User: A glutamate set among three histidines marks this site on archaemetzincin, a zinc metalloprotease from Thermoprotei. How does a 65-residue minibinder meet it?

Target: MIFEVLPIELRTHSLVEVVKNLLVDVFEASVVVLPYVHAPQEFENVYRRQYDGLKLLNWSSRLRTTSTSILVGVADLDAYVPGLNFIFGIADPKEGVALVFLKRLRDSNELVGTKYVSRIKKEVLHEVGHVLGLRHCSNRRCVMAFSNSIYDTDFKEFKYCYKCYDLLIRLGYRVHRTYMLEQ

Starting binder: MKKSYIYIYGRINPNDPEAIREFLEFLLRLARHMKENGDDSELIIFVRLDDDDDDDDDVVIFRIQ

Predicted structure:
């Protein structure tokens, strides 16, 4: 399994390394970090001060360098789709791409911290889970549980429940056993 | 063989019919685009209502084949 990590407007190299190491540890995968990119300015709605999430998804899918890799875009910006106030992430399993948007994961009371990093890890595993064929899970401790707010993200763990973990194994993916929830 | 789906989480004001209409029009445009490109994948979209402190999962599932 090959992941390509794409930093979008993300200047914090340590966060890129966190995402890279997470994917290596969880999936026993090969991970390539792609060159830093700026989001196209034409995708920003200047009145909302937010980027169009679907346009970013379609654009970033073209930056994938191999047809068999999974692209994980980590974007330090705010994003939306029409009618919604914002989005945390967006994924297209057919194109093998997942984007995670970091701006809404920051708590205004935290400068840099383990809670912010934990939220990033959870969101990355959630969106990658969608790309690998997982749906939302009813187990609220599972990383695949639906997250409606930053507090829902803080409650769930960055592990897959037994059922989600077993499905990944049955689909032929490698997932390290330490990332399965104990039941 | 992977299915296409979009995970969308955000807040929509249930008392703002223009926001609701805009979102539904967006869903229709996305569905039409997939059909026109011969995409028979499943489209799955999740939306929460922005009605103050309600954290319940209000999920809208839109399926296209």
């Amino acid at each position: 399994m090959i992941f390509e990590v794409l930093p979008i407007e993300l200047r914090t190299h340590s966060l890129v390394e966190v995402v890279k190491n997470l994917l290596v540890d969880v999936f026993e995968a090969s991970v390539v970090v792609l060159p830093y990119v700026h989001a196209p300015q034409e995708f920003e709605n200047v009145y909302r001060r937010q980027y169009d999430g679907l346009k970013l998804l379609n654009w970033s899918s073209r930056l994938r360098t191999t047809s068999t890799s999974i692209l994980v875009g980590v974007a330090d910006l705010d994003a939306y789709v029409p009618g919604l106030n914002f989005i945390f992430g967006i994924a297209d399993p057919k194109e093998g791409v997942a984007l995670v948007f970091l701006k809404r994961l920051r708590d205004s009371n935290e400068l840099v911290g383990t809670k912010y990093v934990s939220r990033i890890k959870k969101e990355v595993l959630h969106e990658v889970g969608h790309v690998l064929g997982l749906r939302h899970c009813s187990n609220r401790r599972c990383v695949m549980a639906f997250s409606n707010s930053i507090y829902d993200t803080d409650f769930k763990e960055f592990k897959y429940c037994y059922k989600c973990y077993d499905l990944l194994i049955r689909l032929g993916y490698r997932v390290h056993r330490t990332y399965m929830l104990e039941q | 063989m992977k299915k296409s789906y979009i995970y969308i989480y955000g807040r929509i004001n249930p008392n703002d019919p223009e926001a609701i209409r805009e979102f539904l029009e967006f869903l229709l445009r996305l569905a039409r685009h997939m059909k026109e490109n011969g995409d028979d994948s499943e489209l799955i979209i999740f939306v929460r209502l922005d009605d103050d402190d309600d954290d319940d999962d209000d999920v809208v599932i839109f399926r296209i084949q």

Reply: That glutamate is the target's Glu127, with His126, His130 and His136 around it. The binder's first strand runs along target Phe88, Ile90 and Pro93, its helix covers Leu54 and the loop from Val81 to Leu84, and its second strand reaches His136 and Asn148. All structures and effects on binding here are computed by a prediction model, not measured. Each variant is built on the baseline, the best design so far.

User: What does mutating Phe26 to His do?

Reply: Predicted binding is weaker. On the binder's helix, Phe26 rests against target Leu54, Val81 and Pro82. With histidine, the model cannot place the binder reliably. A smaller, more polar ring probably suits this greasy patch less well.

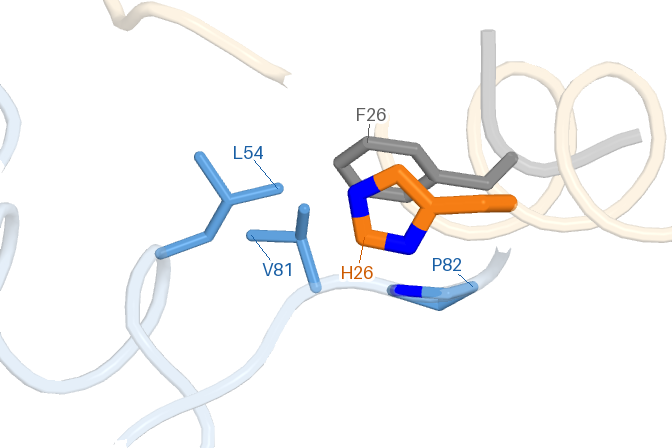
Phe26 to His, with the old side chain gray, the new one orange, and target Leu54, Val81 and Pro82 blue. The close-ups each come from a single predicted structure, whose polar contacts are dashed; the description keeps to bonds found in a majority of the models.

User: And Phe26 to Ala?

Reply: This is also predicted to impair binding, and the binder's position is again uncertain. Alanine is nonpolar but tiny, so it presumably leaves much of the same patch uncovered.

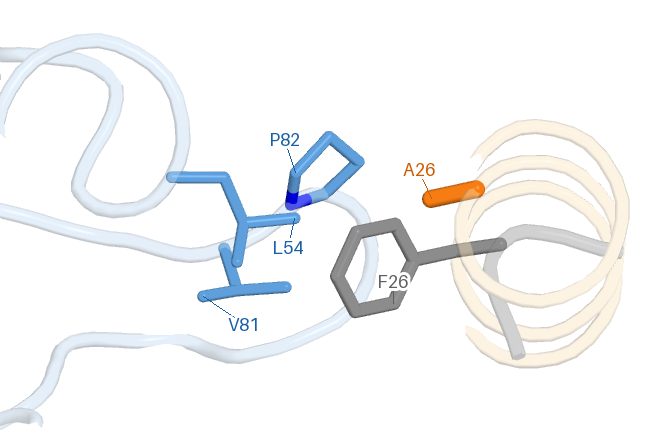
Phe26 to Ala beside target Leu54, Val81 and Pro82.

User: What about Tyr9 to Asp with Arg48 to Gln?

Reply: Predicted binding is much stronger, and this variant becomes the baseline. On the first strand, Tyr9 lies against target Phe88, Phe146 and Ser147, whereas Asp9 makes backbone hydrogen bonds with Phe88 and Gly89. On the second strand, Gln48 trades arginine's hydrogen bond to target Asn148 for contact with Phe146. Better strand pairing may outweigh placing an acid near target Glu123 and Glu127, though neither mutation can be credited alone.

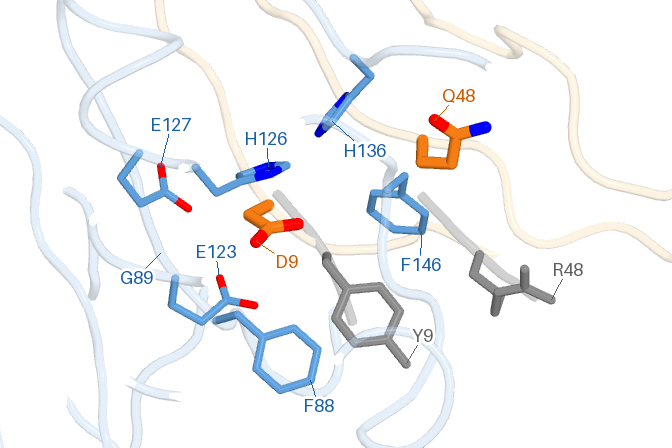
Tyr9 to Asp and Arg48 to Gln, with target Phe88, Gly89, Glu127 and Phe146.

User: How do Glu22 to Asp, Phe23 to Tyr and Asp39 to Glu fare?

Reply: Predicted binding is reduced. In the helix, the shorter Asp22 only grazes target Gly83, which Glu22 contacts, while Tyr23 keeps Leu84 and adds Val81 and Gly83. The binder's loop residue Glu39 gains a salt bridge to target Lys94, but its Tyr5 loses Pro93. Added contacts need not make a better interface.

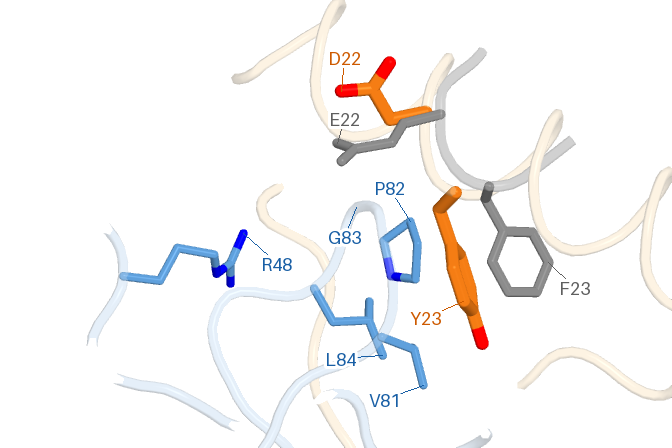
Phe23 to Tyr and Glu22 to Asp along target Val81 to Leu84.

User: What happens with Phe46 to Trp?

Reply: The variant is less likely to bind, by the model. This second-strand position exchanges target Arg135 for Phe146 and a hydrogen bond to His136. Meanwhile, binder Arg11 leaves Phe146 and Asn148 for the backbone of Asn85, and Asp9 sits less closely against Gly89. The larger ring may unsettle its neighbours.

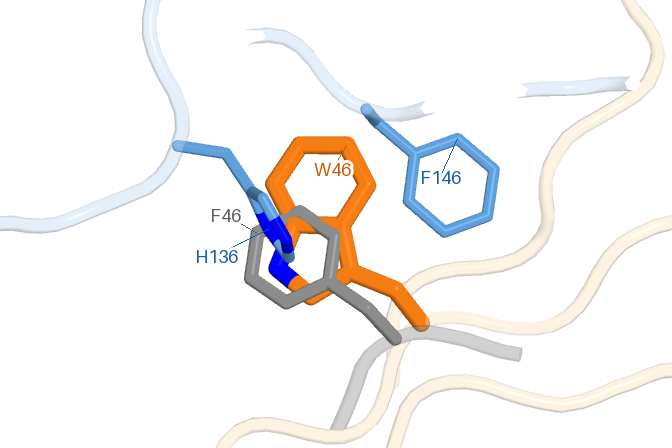
Phe46 to Trp near target His136 and Phe146, with the old binder laid onto the new pose.

User: And Glu22 to Trp?

Reply: Predicted binding is far weaker. Glu22 lies against target Gly83, and with tryptophan no dependable complex emerges. There may be too little room for so large a ring where the helix meets that loop.

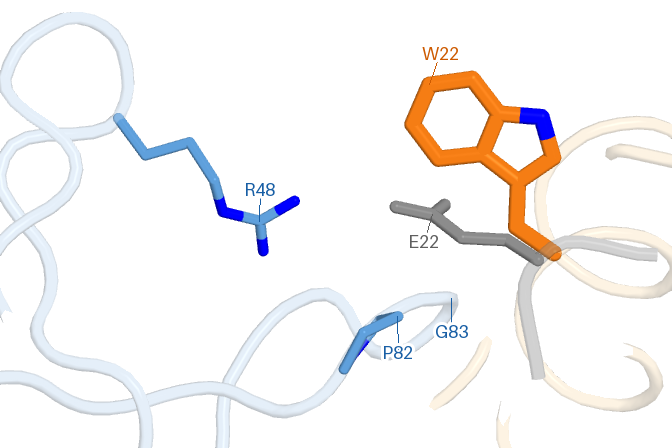
Glu22 to Trp beside target Pro82 and Gly83.

User: What of Ile12 to Leu, Phe23 to Leu and Asp39 to His?

Reply: Together they are predicted to impair binding. Both leucines preserve contact with target Leu84, Leu23 adds Gly83, and His39 only brushes Lys94. These local changes explain little, although binder Arg11 again shifts from Phe146 and Asn148 toward Asn85, and Asp9 loosens against Gly89.

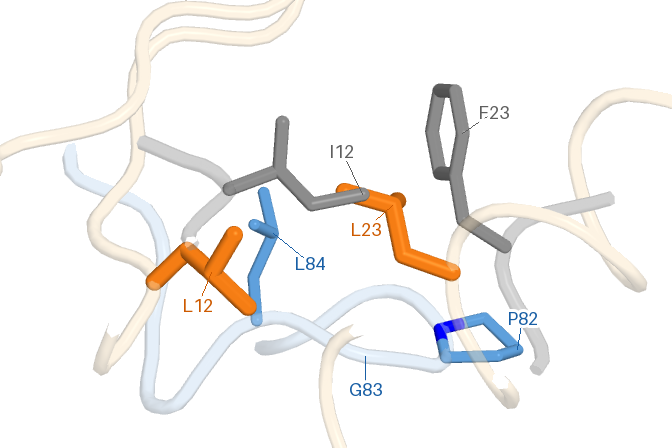
Phe23 to Leu and Ile12 to Leu, with target Pro82, Gly83 and Leu84.

User: How about Ile8 to Tyr?

Reply: Predicted binding is sharply reduced. From the first strand, Ile8 fits against target Val81 and Ile90, but the tyrosine variant has no reliable placement. A long ring with a polar tip is probably a poor match for this compact hydrophobic space.

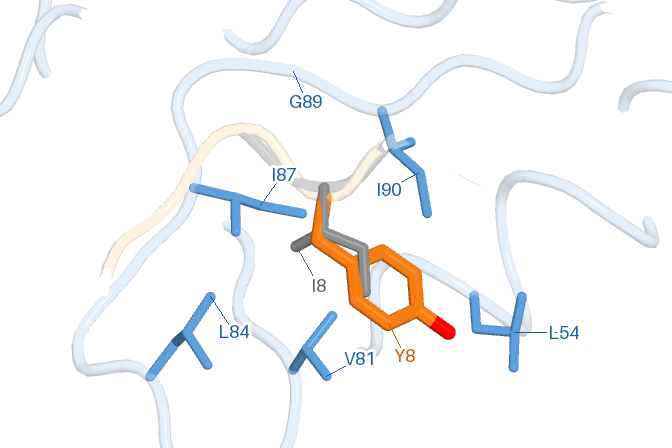
Ile8 to Tyr among target Val81, Leu84, Ile87 and Ile90.

User: What do Tyr7 to Lys, Glu22 to Asp and Phe26 to Trp do?

Reply: By the model, the variant is far less likely to bind. Binder Tyr7 pairs its backbone with target Ala91 and lays its ring against Pro93, His130 and Arg135. The new complex is too uncertain to read. Lysine near Arg135 could be repelled, or the two helix mutations could spoil the fit around Pro82 and Gly83.

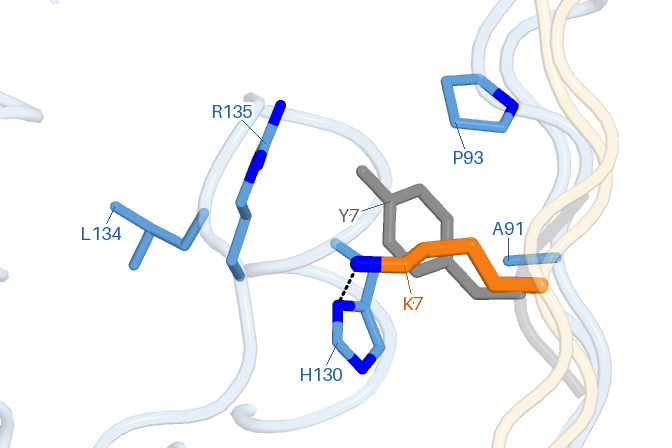
Tyr7 to Lys near target Ala91, Pro93, His130 and Arg135.

User: And Arg11 to Glu, Leu30 to Tyr and Phe46 to Ile?

Reply: Predicted binding is weaker. In the binder's loop, Glu11 hydrogen-bonds with target Asn85 and Phe86, replacing arginine's contacts with Phe146 and Asn148. Tyr30 newly reaches target Leu54 from the helix, but Ile46 loses Arg135, and the first strand loosens at Pro93 and Gly89. The losses apparently outweigh the gains.

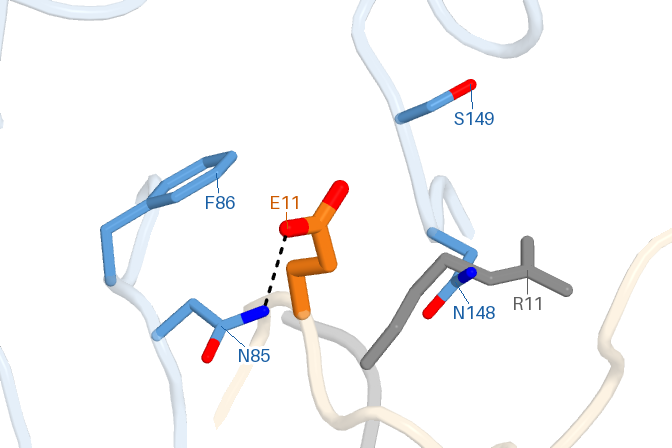
Arg11 to Glu near target Asn85, Phe86 and Asn148, with the old binder laid onto the new pose.

User: What about Tyr7 to Glu, Asp9 to Asn and Ala19 to Asp?

Reply: They are predicted to impair binding severely, and the model settles on no clear arrangement. The variant removes the ring against target Pro93 and His130, neutralizes position 9, and puts a charge where the helix meets target Gly83. Any of these could be responsible.

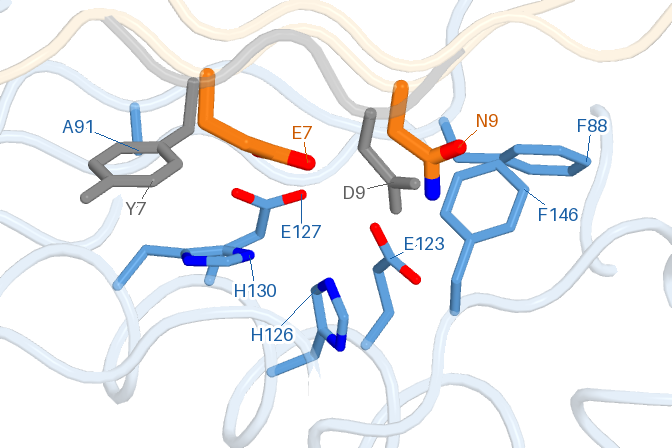
Asp9 to Asn and Tyr7 to Glu, with target Phe88, Ala91, Glu127 and His130.

User: What does Arg11 to Ala do?

Reply: Predicted binding is improved, so Ala11 joins the baseline. It keeps contact with target Phe146 and gives up the hydrogen bond to Asn148, which binder Asp50 now supplies. Binder Phe23 also gains Val81. The long, charged arginine may cost more to accommodate than its contacts return.

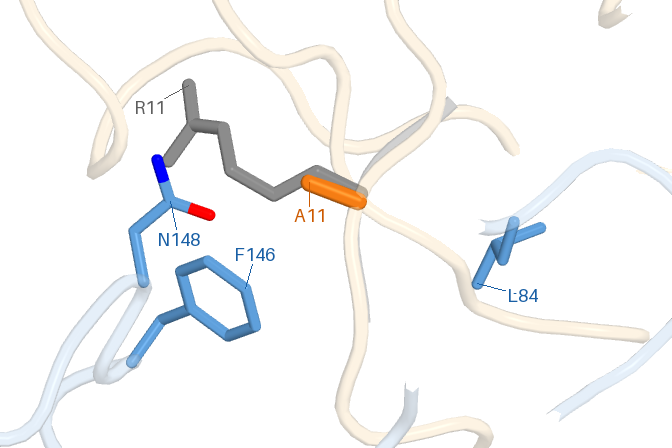
Arg11 to Ala beside target Leu84, Phe146 and Asn148.

User: And Tyr7 to Phe?

Reply: Predicted binding is essentially unchanged, and the baseline keeps tyrosine. Phenylalanine makes the same backbone bond to target Ala91 and the same contacts with Pro93, His130 and Arg135, suggesting that the hydroxyl contributes little.

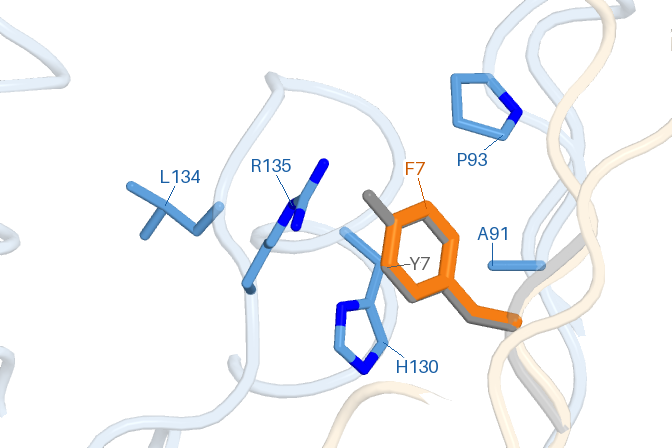
Tyr7 to Phe with target Ala91, Pro93, His130 and Arg135.

User: How does Ile6 to Leu fare?

Reply: It is predicted to improve binding and is carried forward. This first-strand residue still touches target Ile90 and now reaches Leu54 too. Leucine branches farther from the backbone than isoleucine, which may let the same hydrophobic bulk span both.

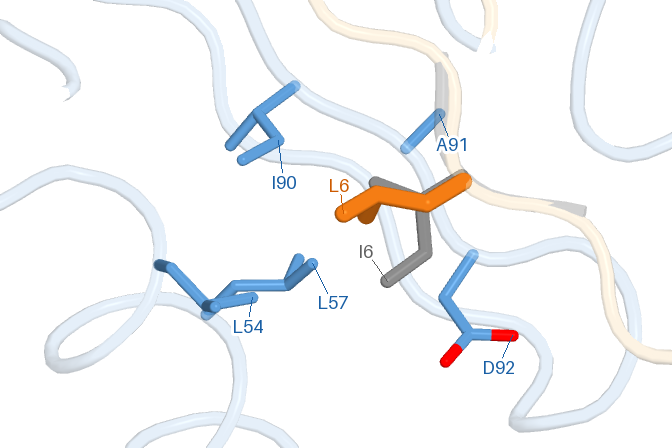
Ile6 to Leu near target Leu54, Leu57 and Ile90.

User: What about Tyr7 to Phe, Phe26 to Ala and Leu30 to Phe?

Reply: Predicted binding is stronger, and all three enter the baseline. Phe7 keeps tyrosine's contacts. Ala26 retains only target Pro82, but Phe30 covers Leu54, Leu57 and Asn58, where leucine hardly reaches Leu54. Binder His33 gains Asn58 and Asp39 forms a salt bridge with Lys94, while Leu6 loses Leu54 and Asp50 loses Asn148.

Since Ala26 alone weakens predicted binding in the starting design, compensation is plausible: a ring one helical turn along takes over the Leu54 patch. No variant isolates that effect.

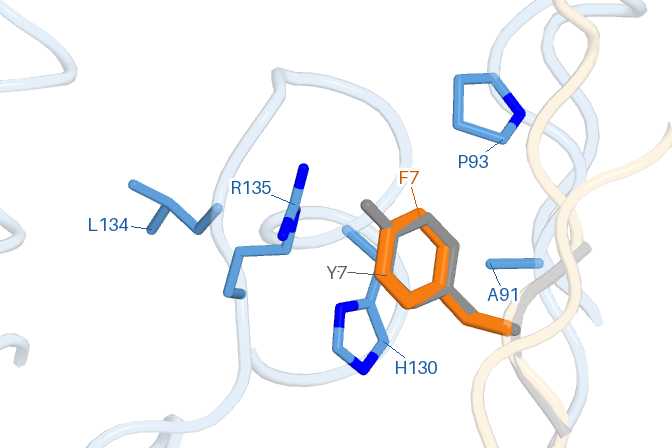
Tyr7 to Phe against target Pro93, His130 and Arg135.

User: And Ala11 to Met, Ala19 to Ser and Ser41 to Asp?

Reply: Predicted binding stays about level, so the baseline stands. Met11 reaches target Phe146 and Asn148, which alanine now only skims, and Ser19 keeps Gly83. In a binder loop, Asp41 replaces a hydrogen bond to target Lys94 with a salt bridge, while Ile12 loses Gly83. These effects may be small or may cancel.

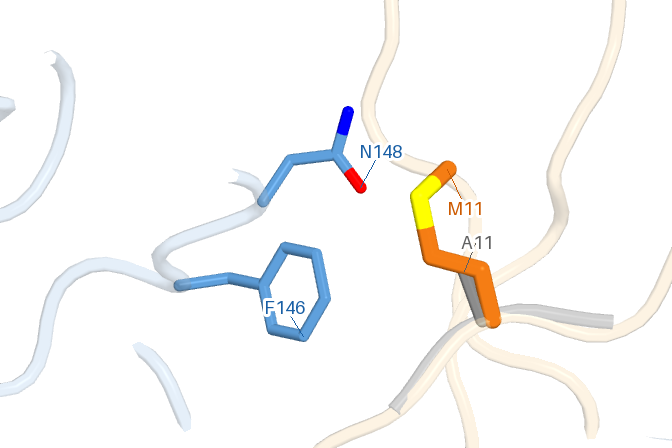
Ala11 to Met beside target Phe146 and Asn148.

User: What do Leu6 to Tyr, Ala11 to Gln and Ala26 to Thr do?

Reply: Predicted binding is greatly reduced. Tyr6 contacts target Asp92 instead of Ile90, Gln11 hydrogen-bonds with Asn85 and Phe86, and Thr26 bonds to the backbone of Pro82. Binder Asp9 loses its close fit at Gly89 and a hydrogen bond to His130. The new polar contacts seem unable to make up for a disturbed first strand.

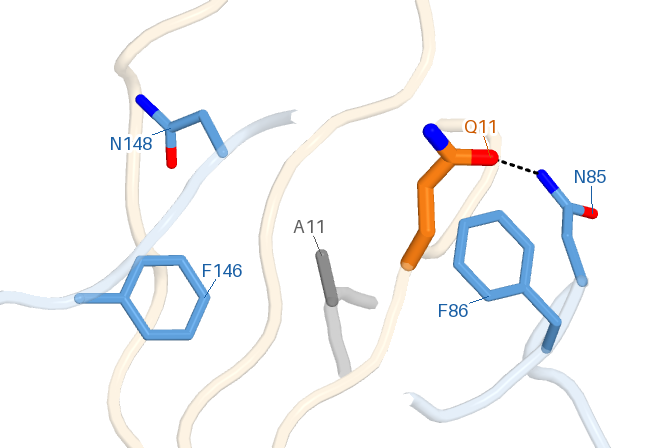
Ala11 to Gln among target Asn85, Phe86, Phe146 and Asn148.

User: How about Ala11 to Leu?

Reply: There is no real change in predicted binding, and alanine stays. Leucine makes fuller contact with target Phe146 and Asn148, while binder Ile12 loses Gly83. As in the methionine variant, extra bulk appears tolerated but unrewarded.

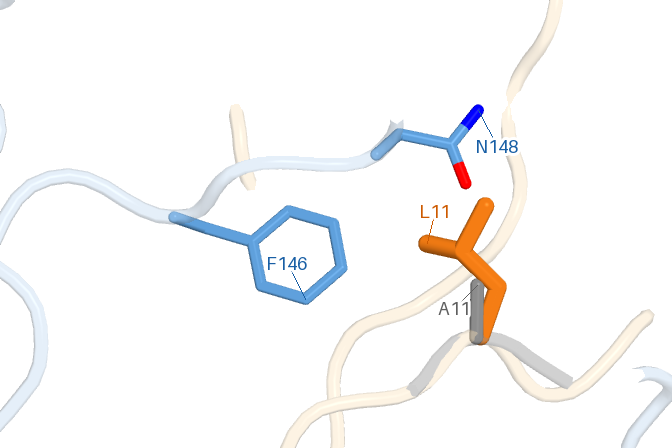
Ala11 to Leu beside target Phe146 and Asn148.

User: Which design is best overall?

Reply: It carries Leu6, Phe7, Asp9, Ala11, Ala26, Phe30 and Gln48. Its predicted binding is far stronger than the starting design's, and its interface is modelled with confidence.

Final binder: MKKSYLFIDGAINPNDPEAIREFLEALLRFARHMKENGDDSELIIFVQLDDDDDDDDDVVIFRIQ

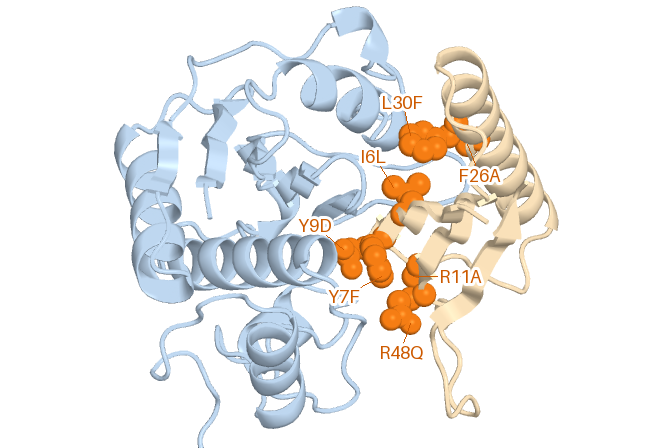
The final complex, with the target pale blue, the binder pale orange, and side chains that differ from the start as orange spheres.

User: So what does this target want from a binder?

Reply: The predictions favor a first strand that pairs with the backbone of target Phe88, Gly89 and Ala91. Along it, they favor leucine at binder position 6 against Ile90, tyrosine or phenylalanine at 7 against Pro93 and His130, and isoleucine at 8 against Val81 and Ile90. Aspartate at 9, introduced together with Gln48, hydrogen-bonds to target His126, His130 and His136 in the final model, despite nearby Glu127.

On the helix, they favor a nonpolar ring over target Leu54, either at position 26 or, in the best design, at 30 with alanine at 26. Binder Phe23 covers target Val81 and Leu84, Phe46 rests on Arg135, and alanine suffices at 11.

They disfavor tyrosine at 8, tryptophan at 22 or 46, and removing the ring at 26 without a replacement. Variants lacking the ring at 7 also fare badly, though each carries other mutations. Finally, predicted binding repeatedly falls when binder residue 11 moves toward target Asn85 and Asp9 loosens from Gly89, so the predictions favor preserving the first strand's fit over adding contacts around it.